# Antibody mutants against a bacterial HTH cro/C1-type domain-containing protein

The target was a bacterial HTH cro/C1-type domain-containing protein, modelled with this sequence: MLFRRIRDLREDKDLNQSAIAGYLGIDQSTYSGYELGKVNVPIEALMKLADFHAVSLDYLTGRTNVKQAYPKE

The starting binder was an antibody Fv with these heavy and light chains: VH: EVQLVQSGAEVKKPGESLKISCKGSGYTSTLYYIGWVRQMPGKGLEWMGDIFLYNGRITYSEKFKVQVTISADKSISTAYLQWSSLKASDTAMYYCARNDTEIKDLSPGTLVYWGQGTLVTVSS VL: DIVMTQTPLSLSVTPGQPASISCRSSQSLVEPDGESNLHWYLQKPGQSPQLLIYKVSNRLSGVPDRFSGSGSGTDFTLKISRVEAEDVGVYYCSQYLGNLTTFGQGTKVEIK

Co-folded model of the target and the binder:
């Protein structure tokens, strides 16, 4: 499954894939696979990406256009 | 301007401990790797391992995994290479090097910026 | 571990003539995206290494266009179209796969 916003949000920050792969604690080739839709993205990685980009998980996965996450309890 | 400045040359005896440093500047993020490369006298380059400054994740070359400790202090953008007990065979030049986070499609293994090197001499 | 083998280990070149350095990996370096993390470095006498070419064929900014890289799979080549005095030093290929880097043994380039 392809999540286009994963690439878009990274490019908006002018970061290369090695920076995000390092943040996630994975190989860059695995992260490249996430951006290309060739490797399934684990839910933990999606949550970390949502945290990194300061967006909701629903925004990141394209289920809404609302960036703001619900407040943490 | 990205720069890596290493600690000064060291002359040591076998059995002594040592910790050398590599301080990064010219970039405000910690989202990069600092790697360590050994060059024995008259020999080629040997990758020892690296550390991701942001979270302290370390990868070692299998050859060096039990011989050295890699660490970092991200608050001062500094990585360290450490021996608990030096051997004469540890005599070498030690470089730190890092990747770039803005050049498109680079990997952690793309060592764009290099320190000046730290010469470590271990002799009795 | 992936072994990187360079040939020749030493090369003596007349100024203005071409030079070619081969690098072979013990296994394919092709990643799922079709790219290979095969890089070339130059260490000039008394200096730190410097990156020349990344991902097979991409010149780092400031590297002269007389340097070119090519290859795929397990076989890679660095070419210098016209060797100049400033090109003297030891050239290393490297690979990055599985969070590990390995270097070739180096090729010393000298001017005759």
């Amino acid at each position: 499954m392809l999540f286009r916003r994963i690439r878009d949000l990274r490019e908006d920050k002018d970061l290369n894939q090695s920076a995000i792969a390092g943040y996630l604690g994975i190989d860059q080739s695995t992260y490249s696979g996430y951006e290309l839709g060739k490797v399934n993205v684990p839910i933990e990685a999606l949550m970390k990406l949502a945290d990194f980009h300061a967006v909701s998980l629903d925004y990141l996965t394209g289920r809404t256009n609302v960036k703001q996450a619900y407040p943490k309890e | 301007e990205v720069q890596l400045v290493q600690s000064g040359a060291e002359v040591k005896k076998p059995g002594e401990s040592l910790k050398i440093s590599c301080k990064g500047s010219g970039y405000t993020s910690t989202l990069y790797y600092i790697g360590w490369v050994r060059q024995m006298p008259g020999k080629g380059l040997e990758w020892m391992g690296d550390i991701f400054l942001y979270n302290g994740r370390i990868t070692y070359s299998e050859k060096f995994k039990v011989q050295v400790t890699i660490s970092a202090d991200k608050s001062i953008s500094t990585a360290y290479l450490q021996w608990s007990s030096l051997k004469a065979s540890d005599t070498a030049m030690y470089y730190c090097a890092r990747n770039d986070t803005e050049i498109k499609d680079l990997s952690p293994g793309t060592l764009v910026y290099w320190g000046q090197g730290t010469l470590v001499t271990v002799s009795s | 571990d992936i072994v990187m083998t360079q040939t020749p280990l030493s090369l003596s070149v007349t100024p203005g003539q071409p030079a070619s350095i081969s690098c072979r990996s013990s296994q394919s370096l092709v990643e799922p995206d079709g790219e290979s993390n095969l890089h070339w470095y130059l260490q000039k006498p008394g200096q730190s290494p410097q990156l020349l070419i990344y991902k097979v064929s991409n010149r780092l900014s400031g590297v002269p266009d007389r340097f070119s890289g090519s290859g795929s799979g397990t076989d890679f080549t660095l070419k210098i179209s016209r060797v100049e005095a400033e090109d003297v030093g030891v050239y290393y290929c490297s690979q990055y796969l599985g969070n590990l880097t390995t270097f070739g043994q180096g090729t010393k380039v000298e001017i005759k």

All structures and binding effects described here were predicted by computer, and none was measured in a laboratory.

## Positions in CDR-H1, CDR-H3 and CDR-L1

The heavy-chain Leu31Ile mutation (numbering runs sequentially along each chain) seemed to hurt predicted binding. In the starting design, this CDR-H1 leucine rested against Phe52, a helix residue of the target. The isoleucine mutant could not be placed reliably on the target, so its contacts were unknown. The two side chains have the same size, but isoleucine branches closer to the backbone, which suggested that shape mattered here as well as hydrophobicity. The starting design remained the incumbent, the best design so far and the parent of the next mutant.

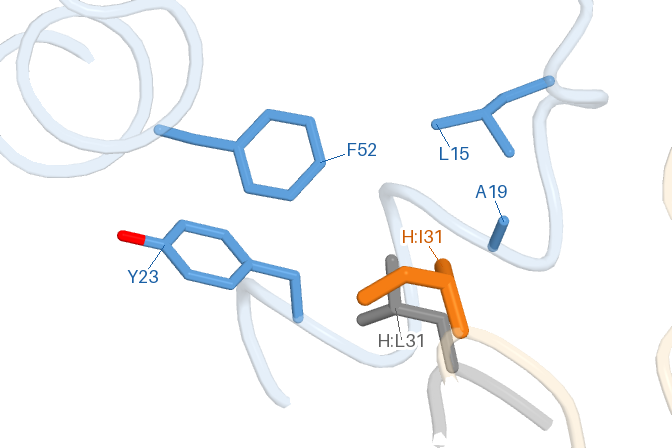
Heavy-chain Leu31Ile, with the old side chain in gray, the new one in orange, and target Leu15, Ala19, Tyr23 and Phe52 in blue. These views use one predicted model apiece and draw its polar contacts as dashes; the text follows the consensus of the predictions, so the two can differ.

For heavy-chain Leu106Phe, the prediction was that it bound the target better. The leucine, in CDR-H3, had only grazed target Asn16, Ser18 and Gln28. With phenylalanine there, the backbone at this position formed a hydrogen bond to target Asn16, and heavy-chain Tyr33 gained one to the backbone of target Gly22. Neither bond involved the new ring, so it may have acted indirectly, by settling the heavy-chain loops against the target. This mutant became the incumbent.

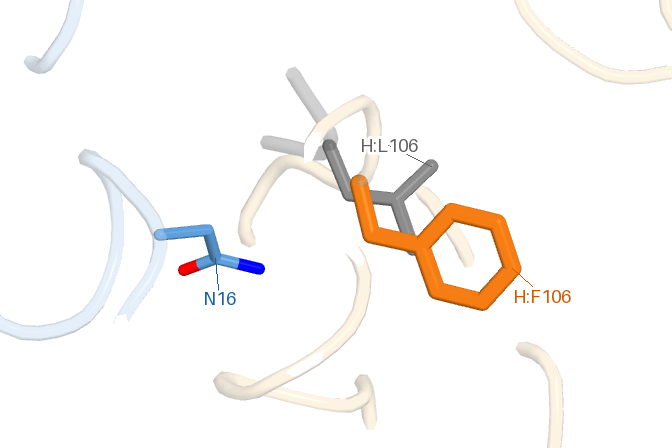
Heavy-chain Leu106Phe beside target Asn16.

When the binder underwent light-chain Asp33Thr, its complex with the target was predicted to form less readily. The CDR-L1 aspartate had been in marginal contact with target Ser32 and Leu36, whereas threonine sat against that leucine. The added contact did not explain the decline, though aspartate's charge or its influence on loop shape may have been useful. The incumbent was kept.

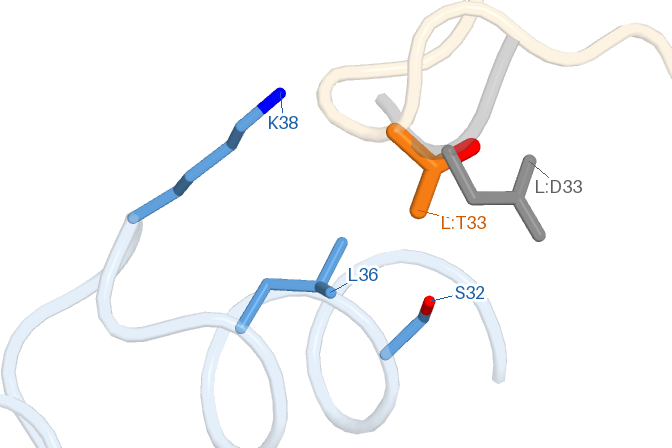
Light-chain Asp33Thr with target Ser32, Leu36 and Lys38.

## The heavy chain around target Ser18 to Gly22

Given heavy-chain Tyr33Glu, the binder was expected to bind far worse. This CDR-H1 tyrosine had leaned on target Ser18 and hydrogen-bonded to the backbone of target Gly22, and the mutant yielded no trustworthy model of the complex. Glutamate has no ring for packing and, when charged, cannot donate a hydrogen bond from its side chain, so it probably filled neither role. The mutation was dropped.

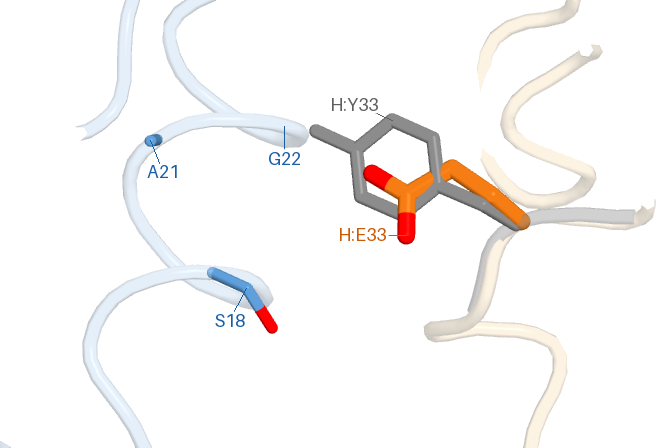
Heavy-chain Tyr33Glu, laid onto the earlier design's pose, with target Ser18, Ala21 and Gly22.

Carrying heavy-chain Phe52Leu, the binder was computed to engage the target far less readily. The CDR-H2 phenylalanine had lain over target Gly22, while the leucine mutant's position on the target was uncertain. A glycine leaves an open patch on a helix, and a broad, flat ring plausibly covered it better than a smaller, branched side chain could. The incumbent kept its phenylalanine.

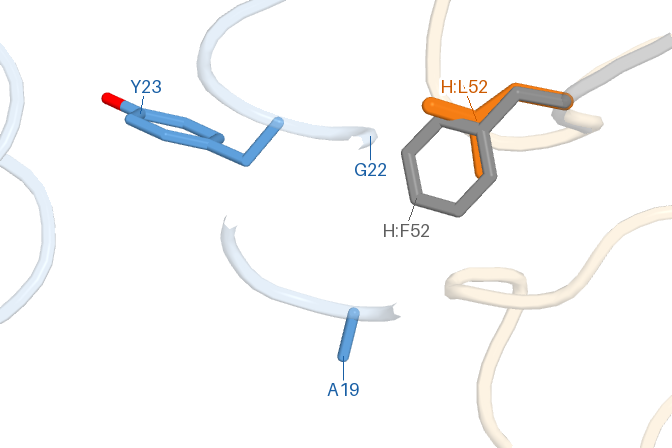
Heavy-chain Phe52Leu, superimposed on the earlier design's pose, with target Ala19, Gly22 and Tyr23.

The heavy-chain Tyr33Asn/Thr101Gln pair seemed to hurt predicted binding severely. In the incumbent, the tyrosine met target Ser18 and Gly22, while the CDR-H3 threonine touched target Ala19 and shared a backbone-to-backbone hydrogen bond with target Asn16. No dependable structure emerged for the mutant, and the two effects could not be separated. Losing the tyrosine was a reasonable suspect, given the glutamate result, but the longer glutamine could also have interfered. Neither mutation was kept.

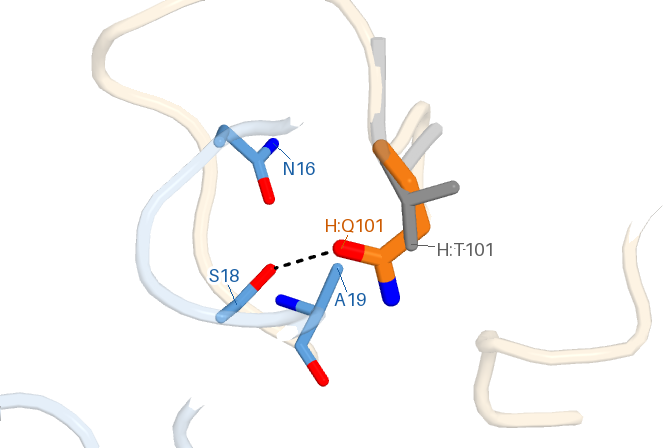
Heavy-chain Thr101Gln with target Asn16, Ser18 and Ala19.

## The light-chain loops and CDR-H3

For light-chain Pro32Leu, the computed verdict was better binding. Both proline and leucine at this CDR-L1 position hydrogen-bonded through their backbone to target Lys38, so the contacts did not account for the gain. Relief from proline's backbone restraint, or a larger hydrophobic surface, may have improved the fit. This mutant became the incumbent, now carrying light-chain Leu32 alongside heavy-chain Phe106.

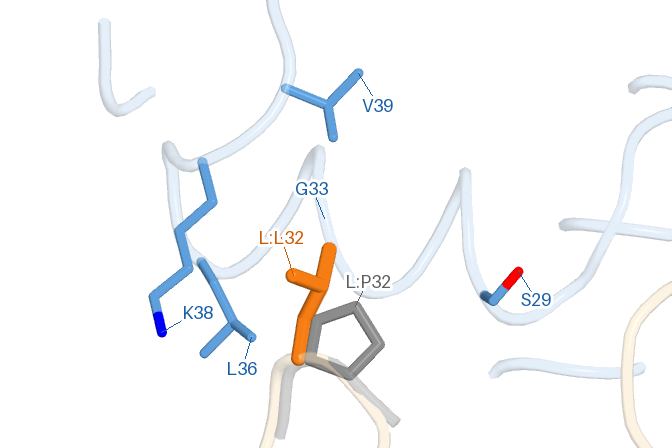
Light-chain Pro32Leu among target Ser29, Gly33, Leu36, Lys38 and Val39.

When the binder underwent heavy-chain Phe106Leu/light-chain Asn99Tyr, the complex was predicted to form far less readily. The first mutation undid the earlier favorable change that had brought a backbone hydrogen bond to target Asn16. The second replaced a CDR-L3 asparagine that both nestled against target Asp27 and hydrogen-bonded to it. The mutant's binding geometry was unresolved. A bulky tyrosine may have fitted that polar site poorly, but its cost could not be told apart from that of the reversion. The incumbent stood.

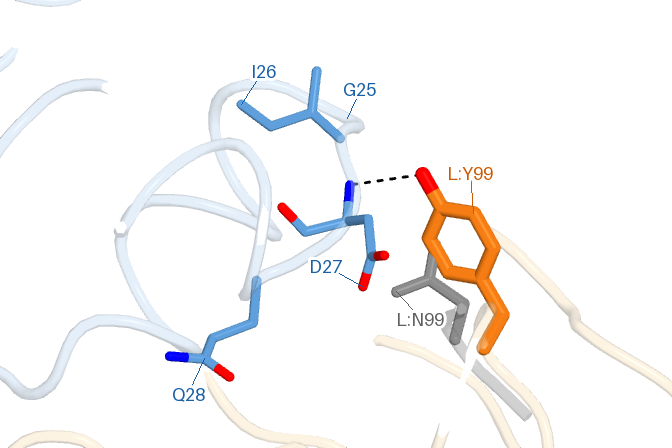
Light-chain Asn99Tyr with target Gly25, Ile26, Asp27 and Gln28.

Given heavy-chain Pro108Ser, the binder was expected to bind about as well as before. The CDR-H3 proline had pressed against target Ser18 and Gln28, and serine only skimmed them. That packing, and the rigidity of the proline ring, therefore appeared to contribute little. With no clear gain, the incumbent kept proline.

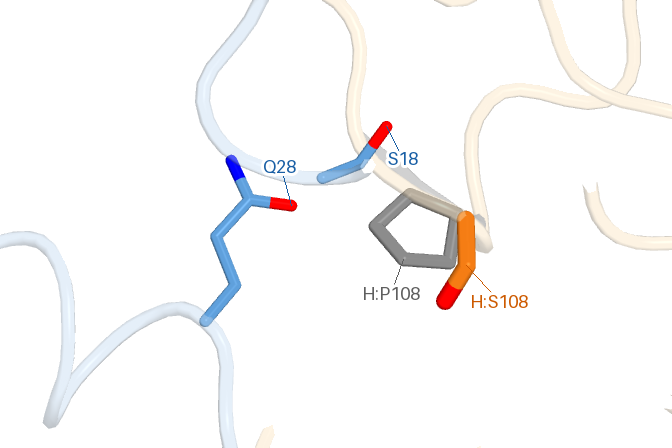
Heavy-chain Pro108Ser beside target Ser18 and Gln28.

Carrying heavy-chain Ile103His, the binder was modelled as engaging the target about as readily as the incumbent. This CDR-H3 position hydrogen-bonded to target Asn16 through its backbone both before and after. A main-chain contact can survive a large change in side-chain chemistry, which probably explained the tolerance. The mutation was not carried forward.

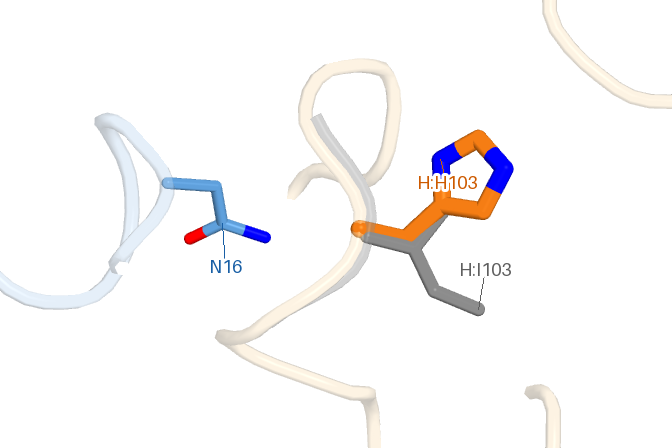
Heavy-chain Ile103His next to target Asn16.

## The heavy chain near target Phe52 and Ser18

The heavy-chain Leu31Gly/Ser107Phe pair seemed to do great harm to predicted binding. Glycine removed the side chain that had met target Phe52, while phenylalanine put a large ring where a CDR-H3 serine had just brushed target Ser18 and Gln28. The mutant could not be positioned with any certainty. Lost packing, new crowding or both could have been responsible, and the incumbent was unchanged.

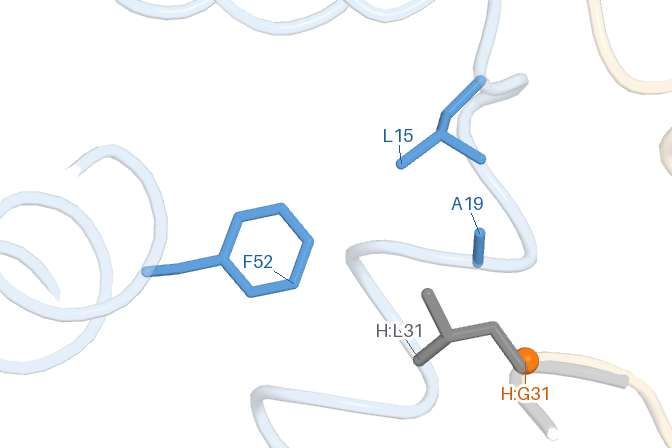
Heavy-chain Leu31Gly, laid onto the earlier design's pose, with target Leu15, Ala19 and Phe52.

For heavy-chain Leu31Val, the prediction was far worse binding. Valine contacted target Ala19 instead of target Phe52, apparently too short to reach the aromatic ring. Together with the isoleucine mutant, this suggested that the site favored leucine's combination of reach and branching farther from the backbone. Leucine stayed in the incumbent.

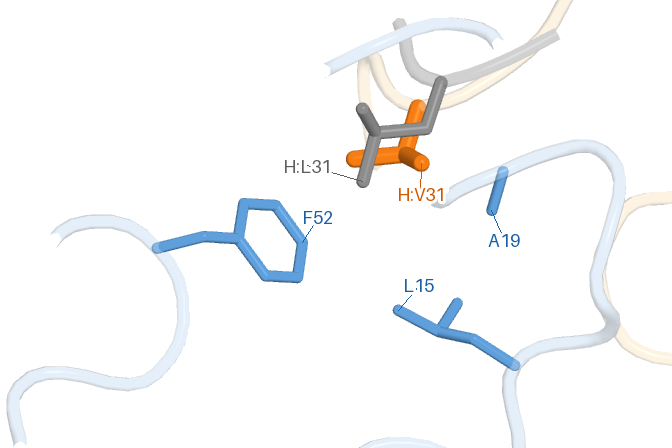
Heavy-chain Leu31Val with target Leu15, Ala19 and Phe52.

## CDR-L1 along target Ser29 to Lys38, together with CDR-H3

When the binder underwent heavy-chain Pro108Ala/light-chain Leu32Ile, its complex was predicted to form far more readily. Alanine, like serine before it, made only faint contact with target Ser18 and Gln28, where proline had packed. Isoleucine kept the backbone hydrogen bond to target Lys38 and added close contacts with target Ser32, Gly33 and Lys38.

Branching near the backbone may have let isoleucine lie snugly against these small helix residues. That was a plausible source of the gain, but neither mutation was tested alone, so the credit belonged to the pair. Both were carried into the new incumbent.

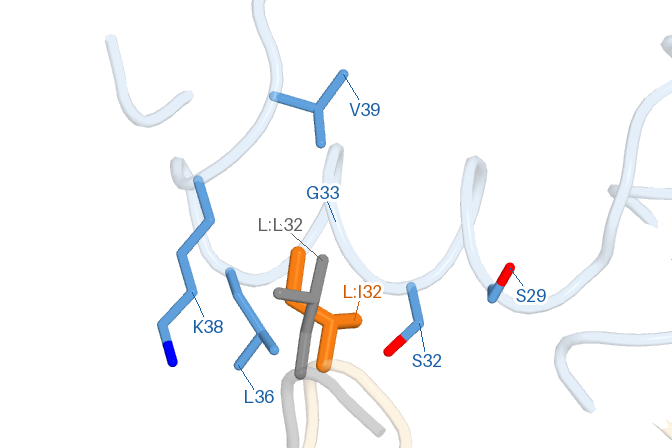
Light-chain Leu32Ile among target Ser29, Ser32, Gly33, Leu36, Lys38 and Val39.

Given light-chain Asp33Phe, the binder was expected to bind far worse. Where aspartate had hardly reached target Ser32 and Leu36, the ring spread across target Ser32, Gly33, Leu36 and Lys38. However, light-chain Ile32 lost its contact with target Ser32, and heavy-chain Tyr33 lost both its packing against target Ser18 and its hydrogen bond to target Gly22. The ring may have acted as a wedge, gaining local contact while shifting the rest of the antibody. The incumbent was retained.

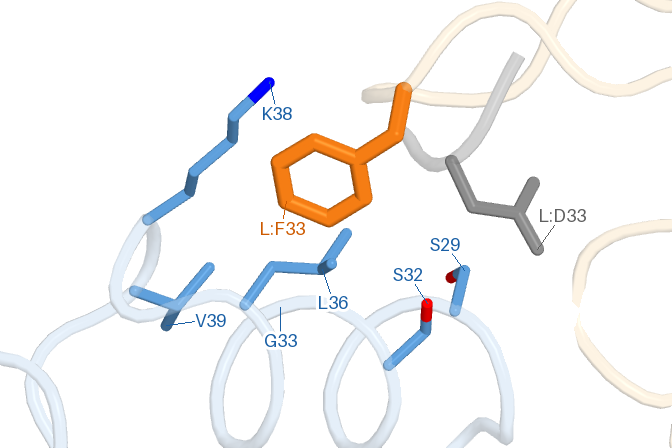
Light-chain Asp33Phe with target Ser29, Ser32, Gly33, Leu36, Lys38 and Val39.

Carrying heavy-chain Thr101Ile/light-chain Ile32Pro, the binder was computed to engage the target less readily. The new heavy-chain isoleucine preserved the backbone bond with target Asn16 and the contact with target Ala19, and also reached target Leu15. The light-chain proline kept its backbone bond to target Lys38, but rested on target Ser29 instead of target Ser32, Gly33 and Lys38.

Elsewhere, heavy-chain Phe52 gained contact with target Tyr23, while heavy-chain Tyr33 again lost its hold on target Ser18 and Gly22. The losses apparently outweighed the gains, although neither mutation could be blamed alone. Both were discarded.

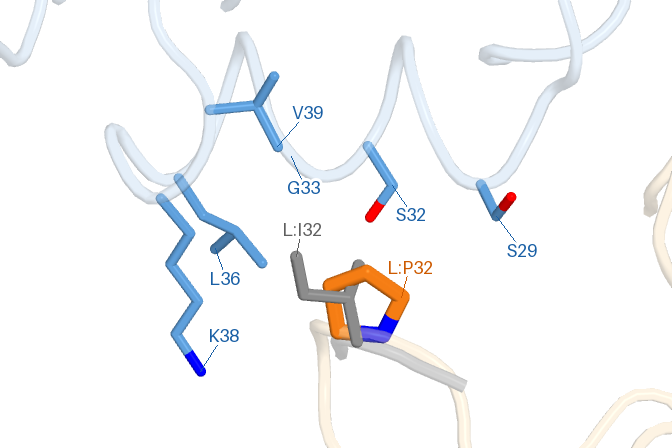
Light-chain Ile32Pro among target Ser29, Ser32, Gly33, Leu36, Lys38 and Val39.

The light-chain Asp33Arg mutation seemed to weaken predicted binding. Arginine made firmer contact with target Ser32 than aspartate had, and neighboring light-chain Ile32 picked up target Ser29 but lost its backbone hydrogen bond to target Lys38. A positive charge near that lysine may have been unfavorable. Since neutral threonine and phenylalanine also fared worse, the broader inference was that aspartate's compact, negatively charged side chain suited this position. The incumbent stood.

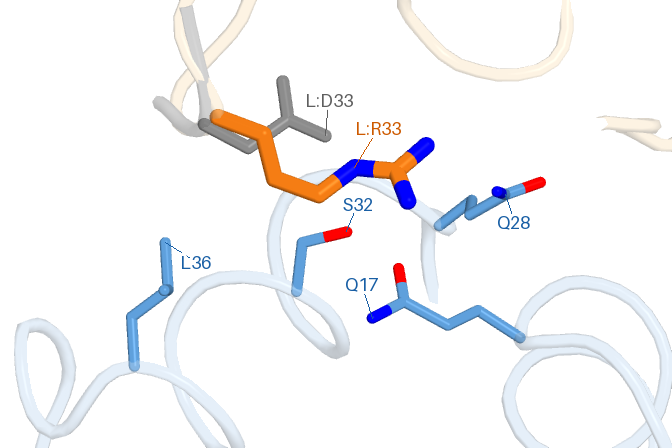
Light-chain Asp33Arg with target Gln17, Gln28, Ser32 and Leu36.

## The interface as a whole

The best design of the series differed from the start by heavy-chain Leu106Phe/Pro108Ala and light-chain Pro32Ile. It was predicted to bind far better than the starting design, and its interface was modelled with confidence.

Its sequences were: VH: EVQLVQSGAEVKKPGESLKISCKGSGYTSTLYYIGWVRQMPGKGLEWMGDIFLYNGRITYSEKFKVQVTISADKSISTAYLQWSSLKASDTAMYYCARNDTEIKDFSAGTLVYWGQGTLVTVSS VL: DIVMTQTPLSLSVTPGQPASISCRSSQSLVEIDGESNLHWYLQKPGQSPQLLIYKVSNRLSGVPDRFSGSGSGTDFTLKISRVEAEDVGVYYCSQYLGNLTTFGQGTKVEIK

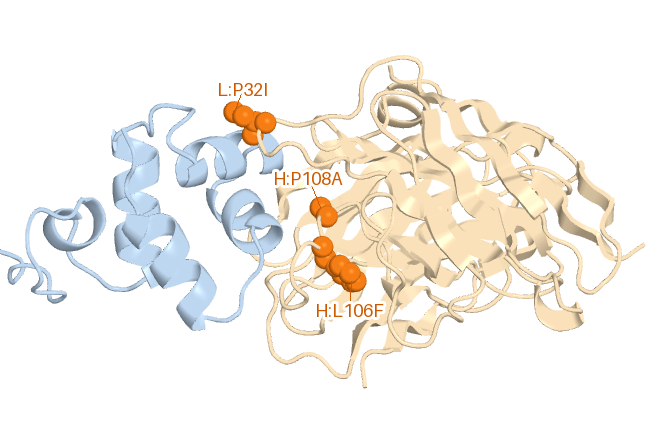
The whole final complex, with the target in pale blue, the binder in pale orange, and the side chains that differ from the start as orange spheres.

On the heavy chain, the predictions favored aromatic side chains over the small helix residues of the target: Tyr33 against target Ser18 and the backbone of target Gly22, and Phe52 over that same glycine. They also favored leucine at heavy-chain position 31, opposite target Phe52. Heavy-chain Tyr54, Asn55, Arg57 and Asn99 contacted target Tyr23, Gly22, Gly25 and Ser18 respectively, but were never varied.

CDR-H3 held target Asn16 through the backbones of heavy-chain Asp100, Thr101, Ile103 and Phe106. Within this loop, the predictions preferred phenylalanine to leucine at 106, tolerated histidine at 103, and accepted small residues in place of proline at 108.

On the light chain, the favored arrangement had a branched hydrophobic residue at 32, isoleucine in the best design, lying against target Ser32, Gly33 and Lys38. It kept aspartate at light-chain 33 and, on less direct evidence, asparagine at light-chain 99 as a hydrogen-bond partner for target Asp27.

The predictions disfavored removing the rings at heavy-chain 33 and 52, putting shorter or beta-branched residues at heavy-chain 31, proline at light-chain 32, and every replacement tried for light-chain Asp33. Extra local packing did not improve predicted binding when it came at the cost of hydrogen bonds to target Gly22 or Lys38.